The target was a putative NUDIX-like hydrolase (modular protein) from Bradyrhizobium.

Target sequence: MPISDYLKAIRAKVGHDLVTLTAASISIFDVDGRVLLGRSSETGIWGLPGGAIDPNEHPADAAVRECFEETGLLVEPTALIGVFGGDEFLVHYPNGDLTYYTVIAFRAEVIGGSHRPEDGEMSELRYFSQLECTRLDDIDAASKVISQQAFATSASSYFRAATWRPQRS

Starting minibinder sequence: GKKVLEFEFESEEEAREKMREMAKKLKGFRPIDYENGSLMYEFYYDDGDNYYHIFLMIIYDPDTGKYYVVAQVVRGDREEIFRLFR

In silico complex, binder last:
């Protein structure tokens, strides 16, 4: 919904030009191993709770804050799922803004609060199984990628293997 | 298309054989081993002109008691990729 005061100040200076930001994401699982997604009230697209990390904000704090603001749930991050970036994380907004996100994704447990979807940016909250997530067409690309890694209970955090190599002249 | 390509099997062994067959048809991948029953191979290919990002997964669904081999195209021509597996 509203962009942060920080991003507003940047956009006032650069207009629609590419801005690189960091974001935090939260994956919450129910007792049956389903992941929580929220449906955007503006687009109808499903996604993981999360959003931009504010200046001087620790990523885990951003994840907790964004989750609470969007869903009303208070969570405790328990593990780092991984770091995400690349072409799938470049967002073209309808107003022309171009933003590239590096996302730090956390697994978390609900420790309080209650979801009030009619009061937040997410009009509906629902838990999806892994198979349901693969079948869901109206899910944002970043959430699609992150959720599949979240379903995998790995001993180490995810990052895509480097493929960059120096060019030869 | 909008649909995920998936195949249903009674056993993990059958699903693994199918996944191996599908994986042989793709270039450029980084297999990702996951503990606790999930298997996912991530395929990423980018040569400047052609680009795809695909997950091949084995998913056990306790509600059905069955194993699903799923091809999920995150980026790339979905119909072209699915045709490789049919």
């Amino acid at each position: 919904m509203p962009i942060s005061d920080y991003l507003k100040a940047i956009r006032a200076k650069v207009g629609h030009d590419l801005v690189t930001l960091t974001a935090a994401s939260i994956s919450i699982f129910d007792v049956d191993g389903r992941v929580l997604l929220g449906r955007s009230s503006e687009t109808g697209i499903w996604g993981l709770p999360g959003g931009a990390i504010d200046p001087n904000e620790h990523p885990a704090d951003a994840a907790v804050r964004e989750c609470f603001e969007e869903t009303g749930l208070l969570v405790e991050p328990t593990a780092l799922i991984g770091v995400f970036g690349g072409d799938e994380f470049l967002v073209h907004y309808p107003n022309g803004d171009l933003t590239y996100y590096t996302v730090i994704a956390f697994r978390a447990e609900v420790i309080g609060g209650s979801h009030r979807p009619e009061d937040g940016e997410m009009s509906e909250l629902r838990y999806f199984s892994q198979l349901e997530c693969t079948r869901l067409d109206d899910i944002d690309a970043a959430s699609k990628v992150i959720s599949q890694q979240a379903f995998a209970t790995s001993a180490s955090s995810y990052f895509r293997a480097a493929t960059w190599r120096p060019q030869r002249s | 298309g909008k649909k995920v390509l998936e195949f249903e099997f009674e056993s993990e062994e059958e699903a693994r054989e199918k996944m191996r067959e599908m994986a042989k048809k793709l270039k450029g991948f980084r297999p990702i081993d996951y503990e606790n029953g999930s298997l996912m191979y991530e395929f990423y290919y980018d040569d400047g002109d052609n680009y795809y990002h695909i997950f091949l997964m084995i998913i056990y669904d306790p509600d059905t008691g069955k194993y699903y081999v799923v091809a999920q195209v995150v980026r790339g021509d979905r119909e072209e990729i699915f045709r490789l597996f049919r």

All structures and binding outcomes described here were computed predictions, not measurements.

## Step 1: I59F

The binder's I59, on its fourth strand, rested against the target's helical residues Q130 and L131. For the I59F variant, predicted affinity declined, and the starting design remained the baseline. The ring reached target T134 as well, but binder F55 and Y68 lost their contacts with target V145 and L131, suggesting that its bulk disturbed the neighboring fit.

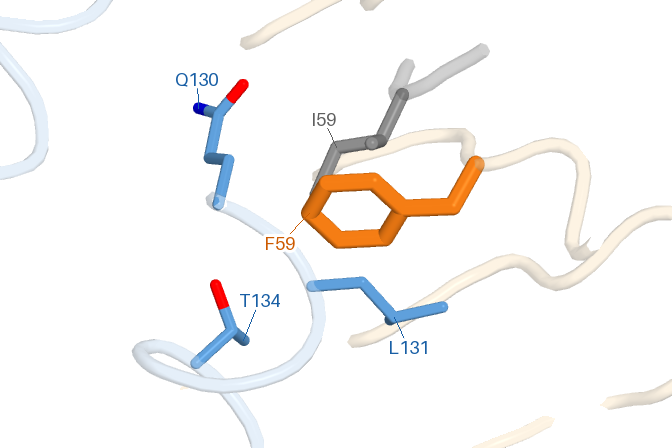
I59F beside target Q130, L131 and T134, with the old side chain gray, the new one orange and target residues blue. Dashes in these pictures mark polar contacts in a single prediction; the discussion ignores those that don't recur across predictions.

## Step 2: E42R and D61E

The binder's E42 hydrogen-bonded to target Y158, while its D61 lay against target L131. Given E42R and D61E, the binder was predicted to bind much as before, and neither edit was kept. Both residues retained their partners and added hydrogen bonds, R42 to target Q149 and E61 to target S129. Exposed hydrogen bonds often gain little because they replace bonds to water.

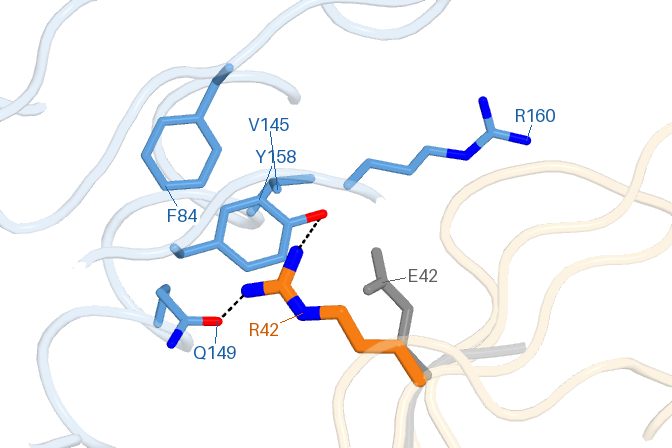
E42R with target F84, V145, Q149, Y158 and R160.

## Step 3: I59Y

This step returned to binder I59 and its contacts with target Q130 and L131. With I59Y, expected affinity fell sharply, and the edit was dropped. No reliable bound arrangement emerged. Tyrosine adds a polar hydroxyl to the bulk of phenylalanine, and the site probably accommodated neither well.

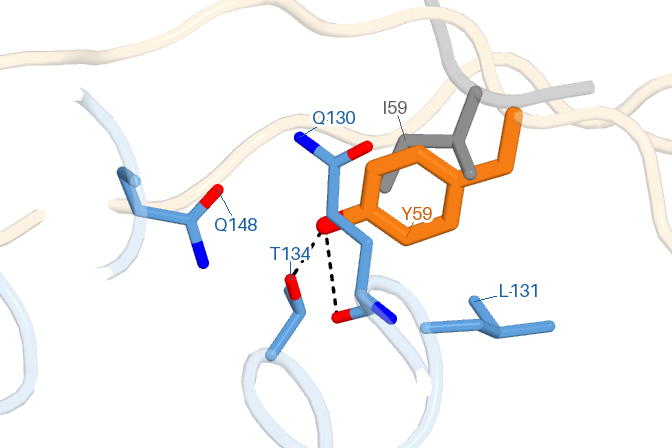
I59Y with target Q130, L131, T134 and Q148.

## Step 4: Y44D, I59R and R75N

The binder's Y44 leaned on target R160, its I59 met target Q130 and L131, and its R75 formed a salt bridge with target D87. Together, Y44D, I59R and R75N seemed to diminish predicted affinity greatly and were discarded. The complex could not be modelled with confidence. An aromatic face, a hydrophobic side chain and a charge partner had all been removed at once, so the cause could not be isolated.

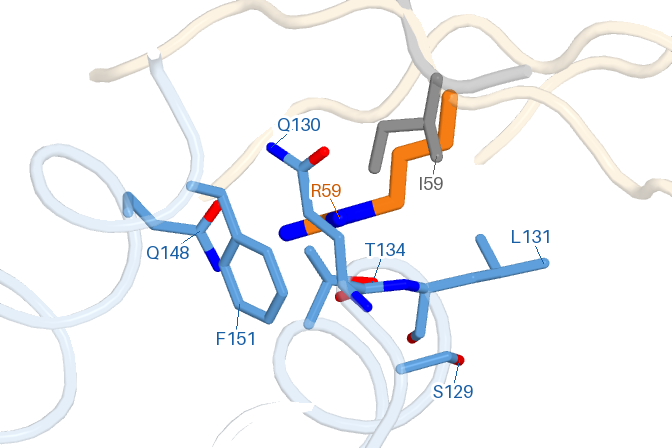
I59R, laid onto the earlier design's pose, with target S129, Q130, L131, T134, Q148 and F151.

## Step 5: Y51K and V74I

The binder's Y51 hydrogen-bonded to target E88, and its V74 touched target V145. The binder with Y51K and V74I was expected to bind more avidly and became the baseline. K51 formed a salt bridge with target D87, while the longer I74 spanned target E88, K144 and V145. A positive charge beside the acidic loop and fuller hydrophobic packing could each have helped.

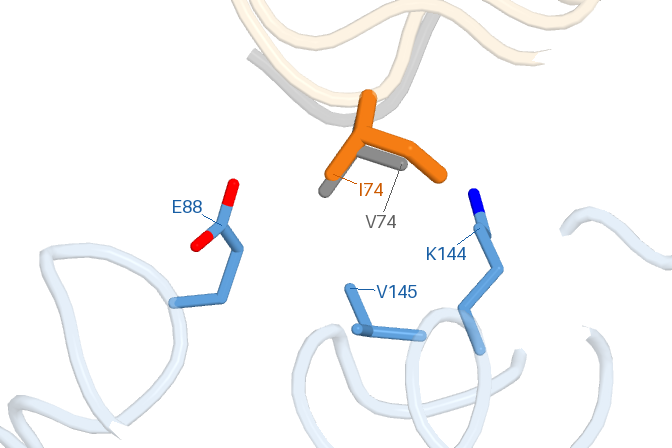
V74I with target E88, K144 and V145.

## Step 6: Y44W

The binder's Y44, on the third strand, lay against R160 in a target loop. For the Y44W variant, modelled affinity improved, and the edit was carried forward. Tryptophan kept the same partner, and its broader ring probably offered a better surface for arginine's flat, charged group. Elsewhere, binder R75 gained a salt bridge to target E88, while binder Y34 and M40 lost contact with target A152 and Q148.

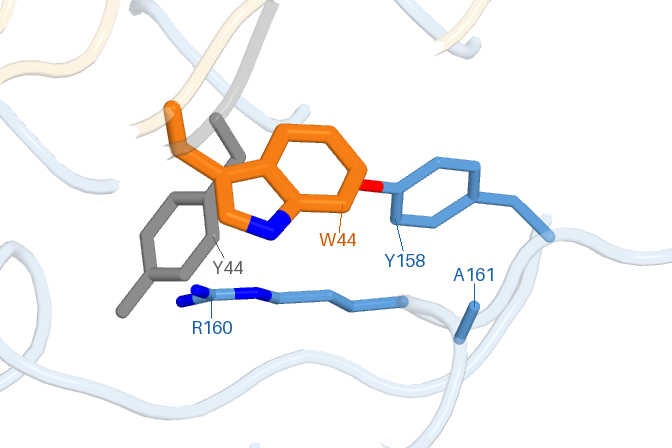
Y44W with target Y158, R160 and A161.

## Step 7: F55I

The binder's F55 covered V145 and Q148 on a target helix. Carrying F55I, the binder was predicted to bind less readily, so phenylalanine stayed. Isoleucine made no lasting contact with the target, and binder Q72 lost its hydrogen bond to target Q148. Although still hydrophobic, the smaller side chain apparently could not reach across the gap.

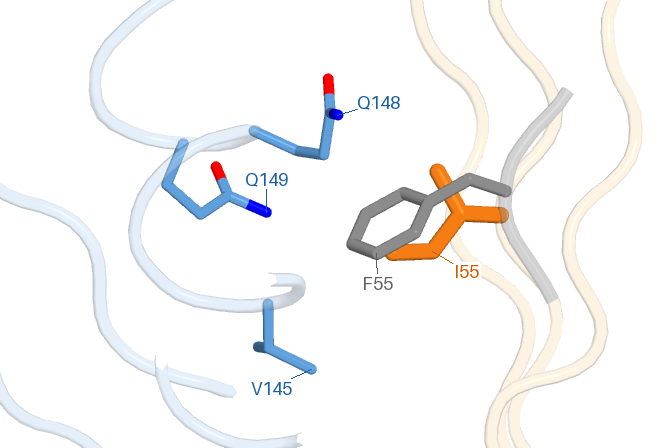
F55I with target V145, Q148 and Q149.

## Step 8: H53R, I74S and R75F

The binder's H53 hydrogen-bonded to target E88 and touched V145, its I74 spanned target E88, K144 and V145, and its R75 paired with target D87 and E88. With H53R, I74S and R75F, expected affinity decreased, and the baseline stood. R53 formed a salt bridge with target E88 and hydrogen bonds to Y158 and the G85 backbone, and S74 also bonded to E88. However, neither touched target V145, and F75 could form no salt bridges. These losses probably outweighed the new bonds.

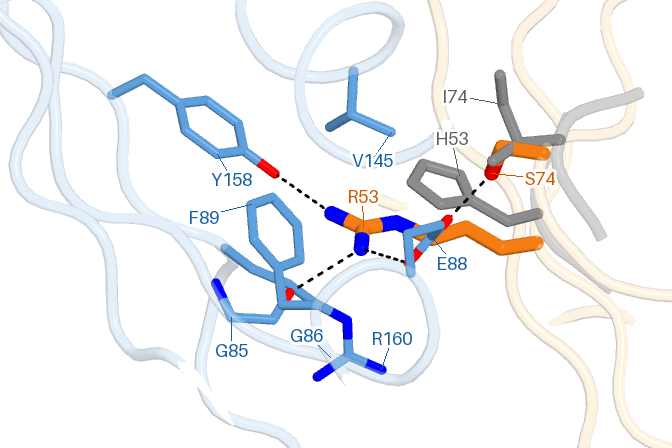
H53R and I74S with target G85, G86, E88, F89, V145, Y158 and R160.

## Step 9: K3A, H53F and I74F

The binder's K3 touched target D137, while its H53 and I74 shared target E88 and V145. K3A, H53F and I74F seemed to leave predicted affinity intact and were not adopted. A3 made no stable contact, and F74 kept isoleucine's partners. F53 gave up the hydrogen bond but still touched target E88 and V145 and reached R160. Preserved nonpolar cover over V145 may explain the tolerance.

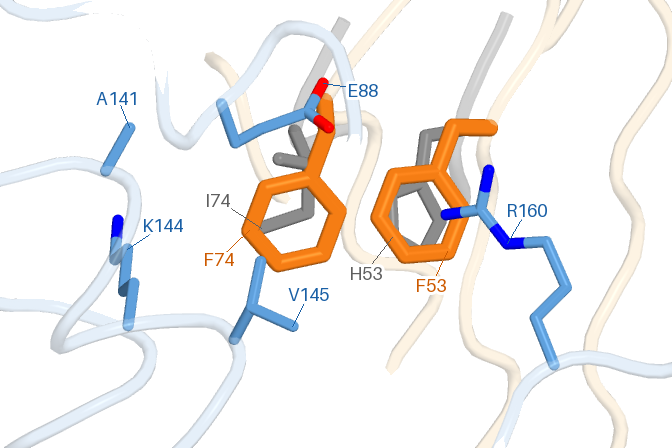
I74F and H53F with target E88, A141, K144, V145 and R160.

## Step 10: V4I, M57L and V70I

The binder's V4 touched target T134, its M57 met target Q148, and its V70 only grazed target L131 and T134. The binder with V4I, M57L and V70I was expected to bind more avidly than the baseline and replaced it. I4 now lay against target R135, L57 retained Q148, and I70 settled against T134. These conservative edits plausibly tightened the fit against the helices, though their contributions were not separated.

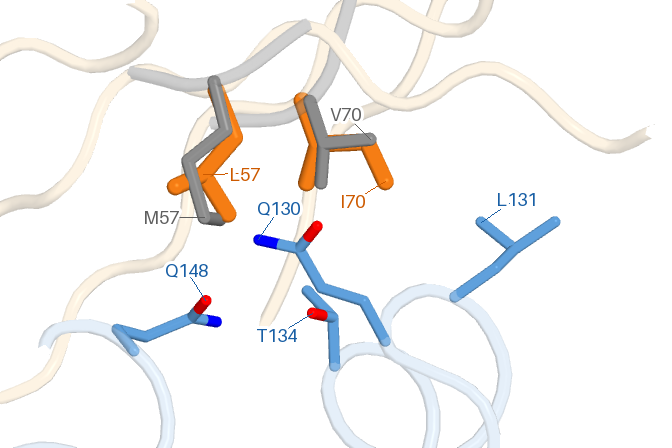
M57L and V70I with target Q130, L131, T134 and Q148.

## Step 11: Y34W, Y68T and I74T

The binder's Y34 had no persistent target contact, its Y68 rested on target L131, and its I74 spanned target E88, K144 and V145. For the variant with Y34W, Y68T and I74T, computed affinity declined, and the edits were set aside. W34 remained unengaged, and T68 scarcely reached L131. T74 kept its partners and added a hydrogen bond to E88, but the two threonines offered less nonpolar surface, a likely cost.

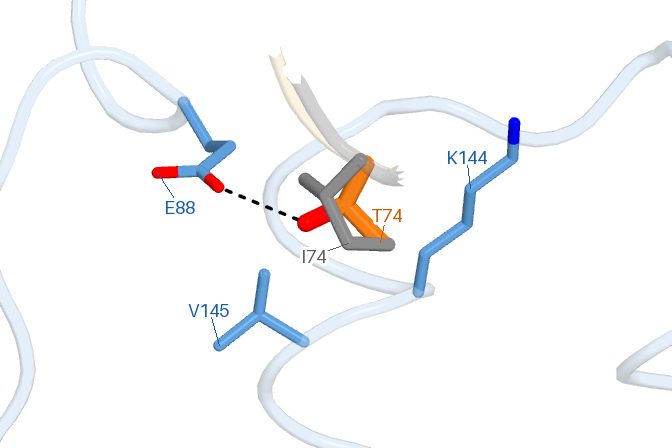
I74T with target E88, K144 and V145.

## Step 12: Q72N

The binder's Q72 touched target T134 and hydrogen-bonded to target Q148. Given Q72N, the binder was predicted to bind less readily, and the baseline was unchanged. Asparagine kept the T134 contact but lost the hydrogen bond, probably because it was one methylene shorter, and gained nothing in return.

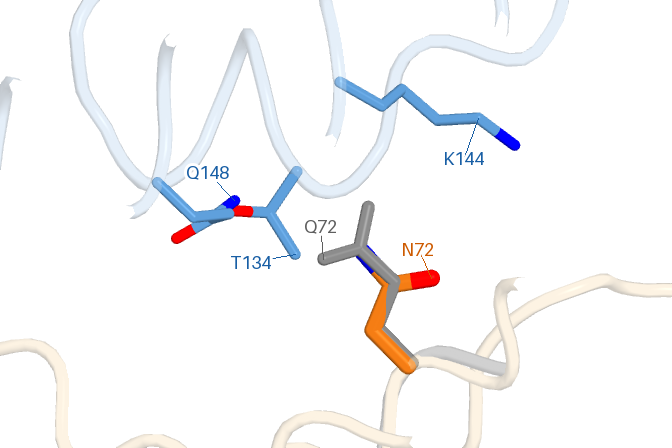
Q72N with target T134, K144 and Q148.

## Step 13: M40Q and D49E

The binder's M40 touched target Q148, whereas its loop residue D49 had no regular partner on the target. With M40Q and D49E, expected affinity stayed about level, and neither was retained. Q40 only brushed target Q148, Q149 and A152, E49 remained free, and binder N36 gained a hydrogen bond to Q149. Both edited positions appeared peripheral.

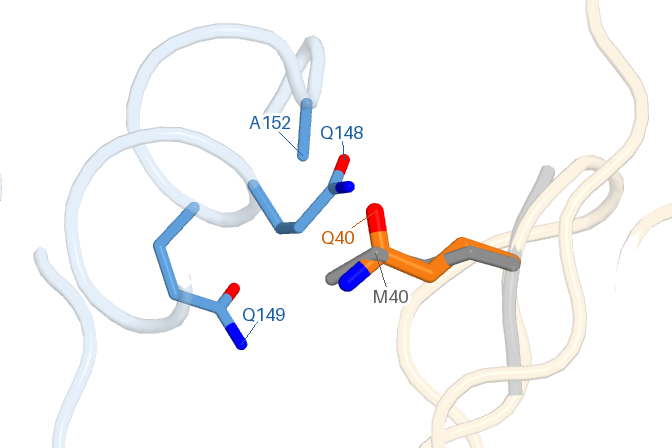
M40Q with target Q148, Q149 and A152.

## Step 14: S38D, Y67W and Q72D

The binder's S38 and Y67 made no sustained target contacts, while its Q72 met target T134 and Q148. S38D, Y67W and Q72D seemed to enhance predicted affinity and entered the baseline. D38 and W67 stayed unengaged. Like asparagine, D72 lacked the Q148 hydrogen bond, but its charge allowed a salt bridge with target K144. That was the most visible explanation, although indirect effects of the other edits remained possible.

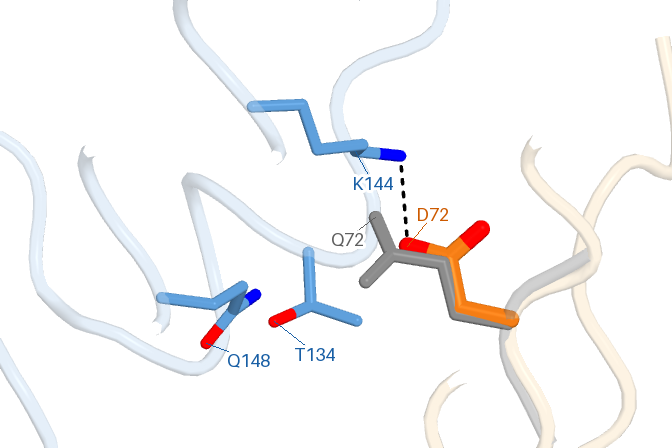
Q72D with target T134, K144 and Q148.

## Step 15: I4F, E35S and W44Y

The binder's I4 lay against target R135, its E35 skimmed target Y158, F159 and A161, and its W44 rested on target R160. The binder with I4F, E35S and W44Y was expected to bind less avidly and was passed over. F4 kept R135, S35 faintly touched Y158, and Y44 kept R160 while adding a hydrogen bond to Y158. These contacts did not explain the decline, but it agreed with the preference for tryptophan in step 6.

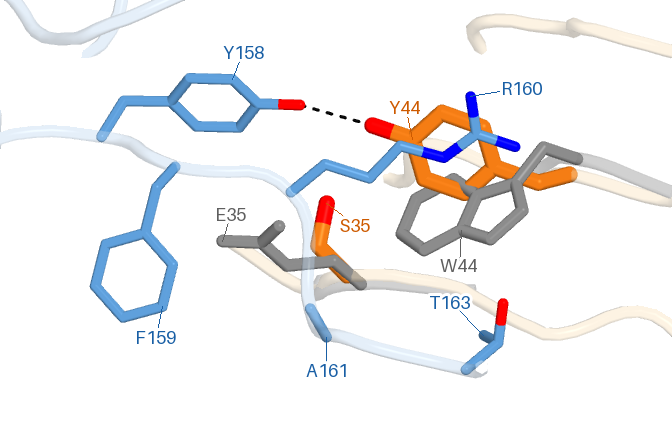
W44Y and E35S with target Y158, F159, R160, A161 and T163.

## Step 16: W44Q, H53Y and D61W

The binder's W44 covered target R160, its H53 bonded to target E88, and its D61 touched target L131. For the variant with W44Q, H53Y and D61W, predicted affinity dropped steeply, and the edits were rejected. The binder shifted on the target. Q44 hydrogen-bonded to R160, Y53 touched E88 and V145 without the hydrogen bond, and W61 met S129 and L131. Losing the ring at 44 while adding bulk elsewhere may have unseated the interface.

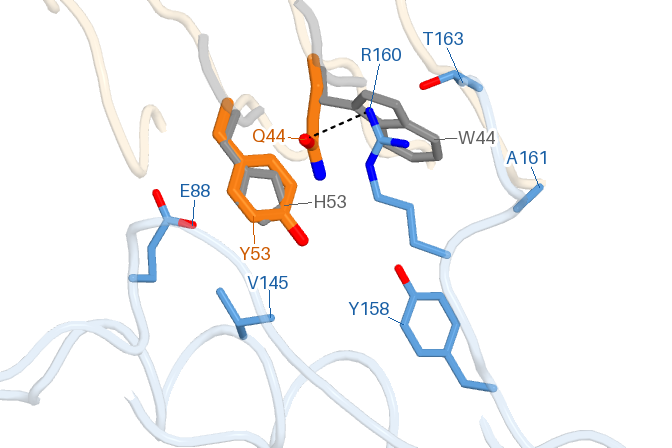
H53Y and W44Q with target E88, V145, Y158, R160, A161 and T163.

## The final design

The best design came from step 14 and carried V4I, S38D, Y44W, Y51K, M57L, Y67W, V70I, Q72D and V74I. Its interface was modelled with confidence, and it was predicted to bind far better than the starting design.

Final sequence: GKKILEFEFESEEEAREKMREMAKKLKGFRPIDYENGDLMYEFWYDDGDNKYHIFLLIIYDPDTGKWYVIADVIRGDREEIFRLFR

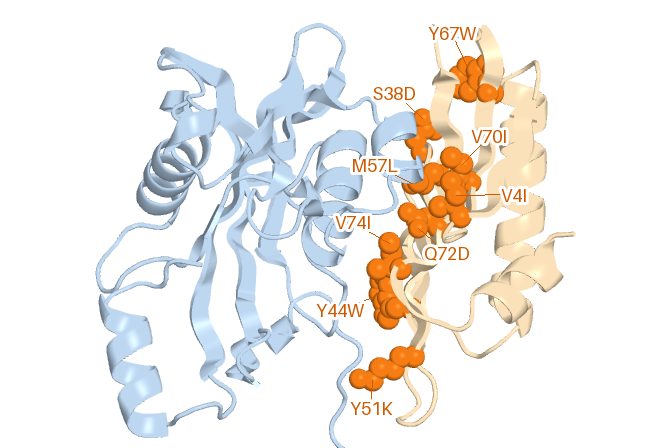
The final complex, with the target pale blue, the binder pale orange and side chains that differ from the start as orange spheres.

Against the target's helices, the predictions favored closely fitted hydrophobic side chains. Single edits supported isoleucine at binder position 59, beside target L131, and phenylalanine at 55, over target V145 and Q148. Isoleucines at binder positions 4, 70 and 74 and leucine at 57 were favored as parts of combined edits.

Around that patch, the predictions favored tryptophan at binder position 44 against target R160, again supported by a single edit. The preferred designs also matched charges, with binder K51 and R75 at the target's acidic D87 and E88 loop, and binder D72 opposite target K144.

The modelled results argued against aromatic rings at binder position 59, a smaller side chain at 55 and a short neutral amide at 72. Less directly, they disfavored small polar residues at 44, 68 and 74. Extra hydrogen bonds repeatedly brought no predicted gain when nonpolar contact was given up alongside them.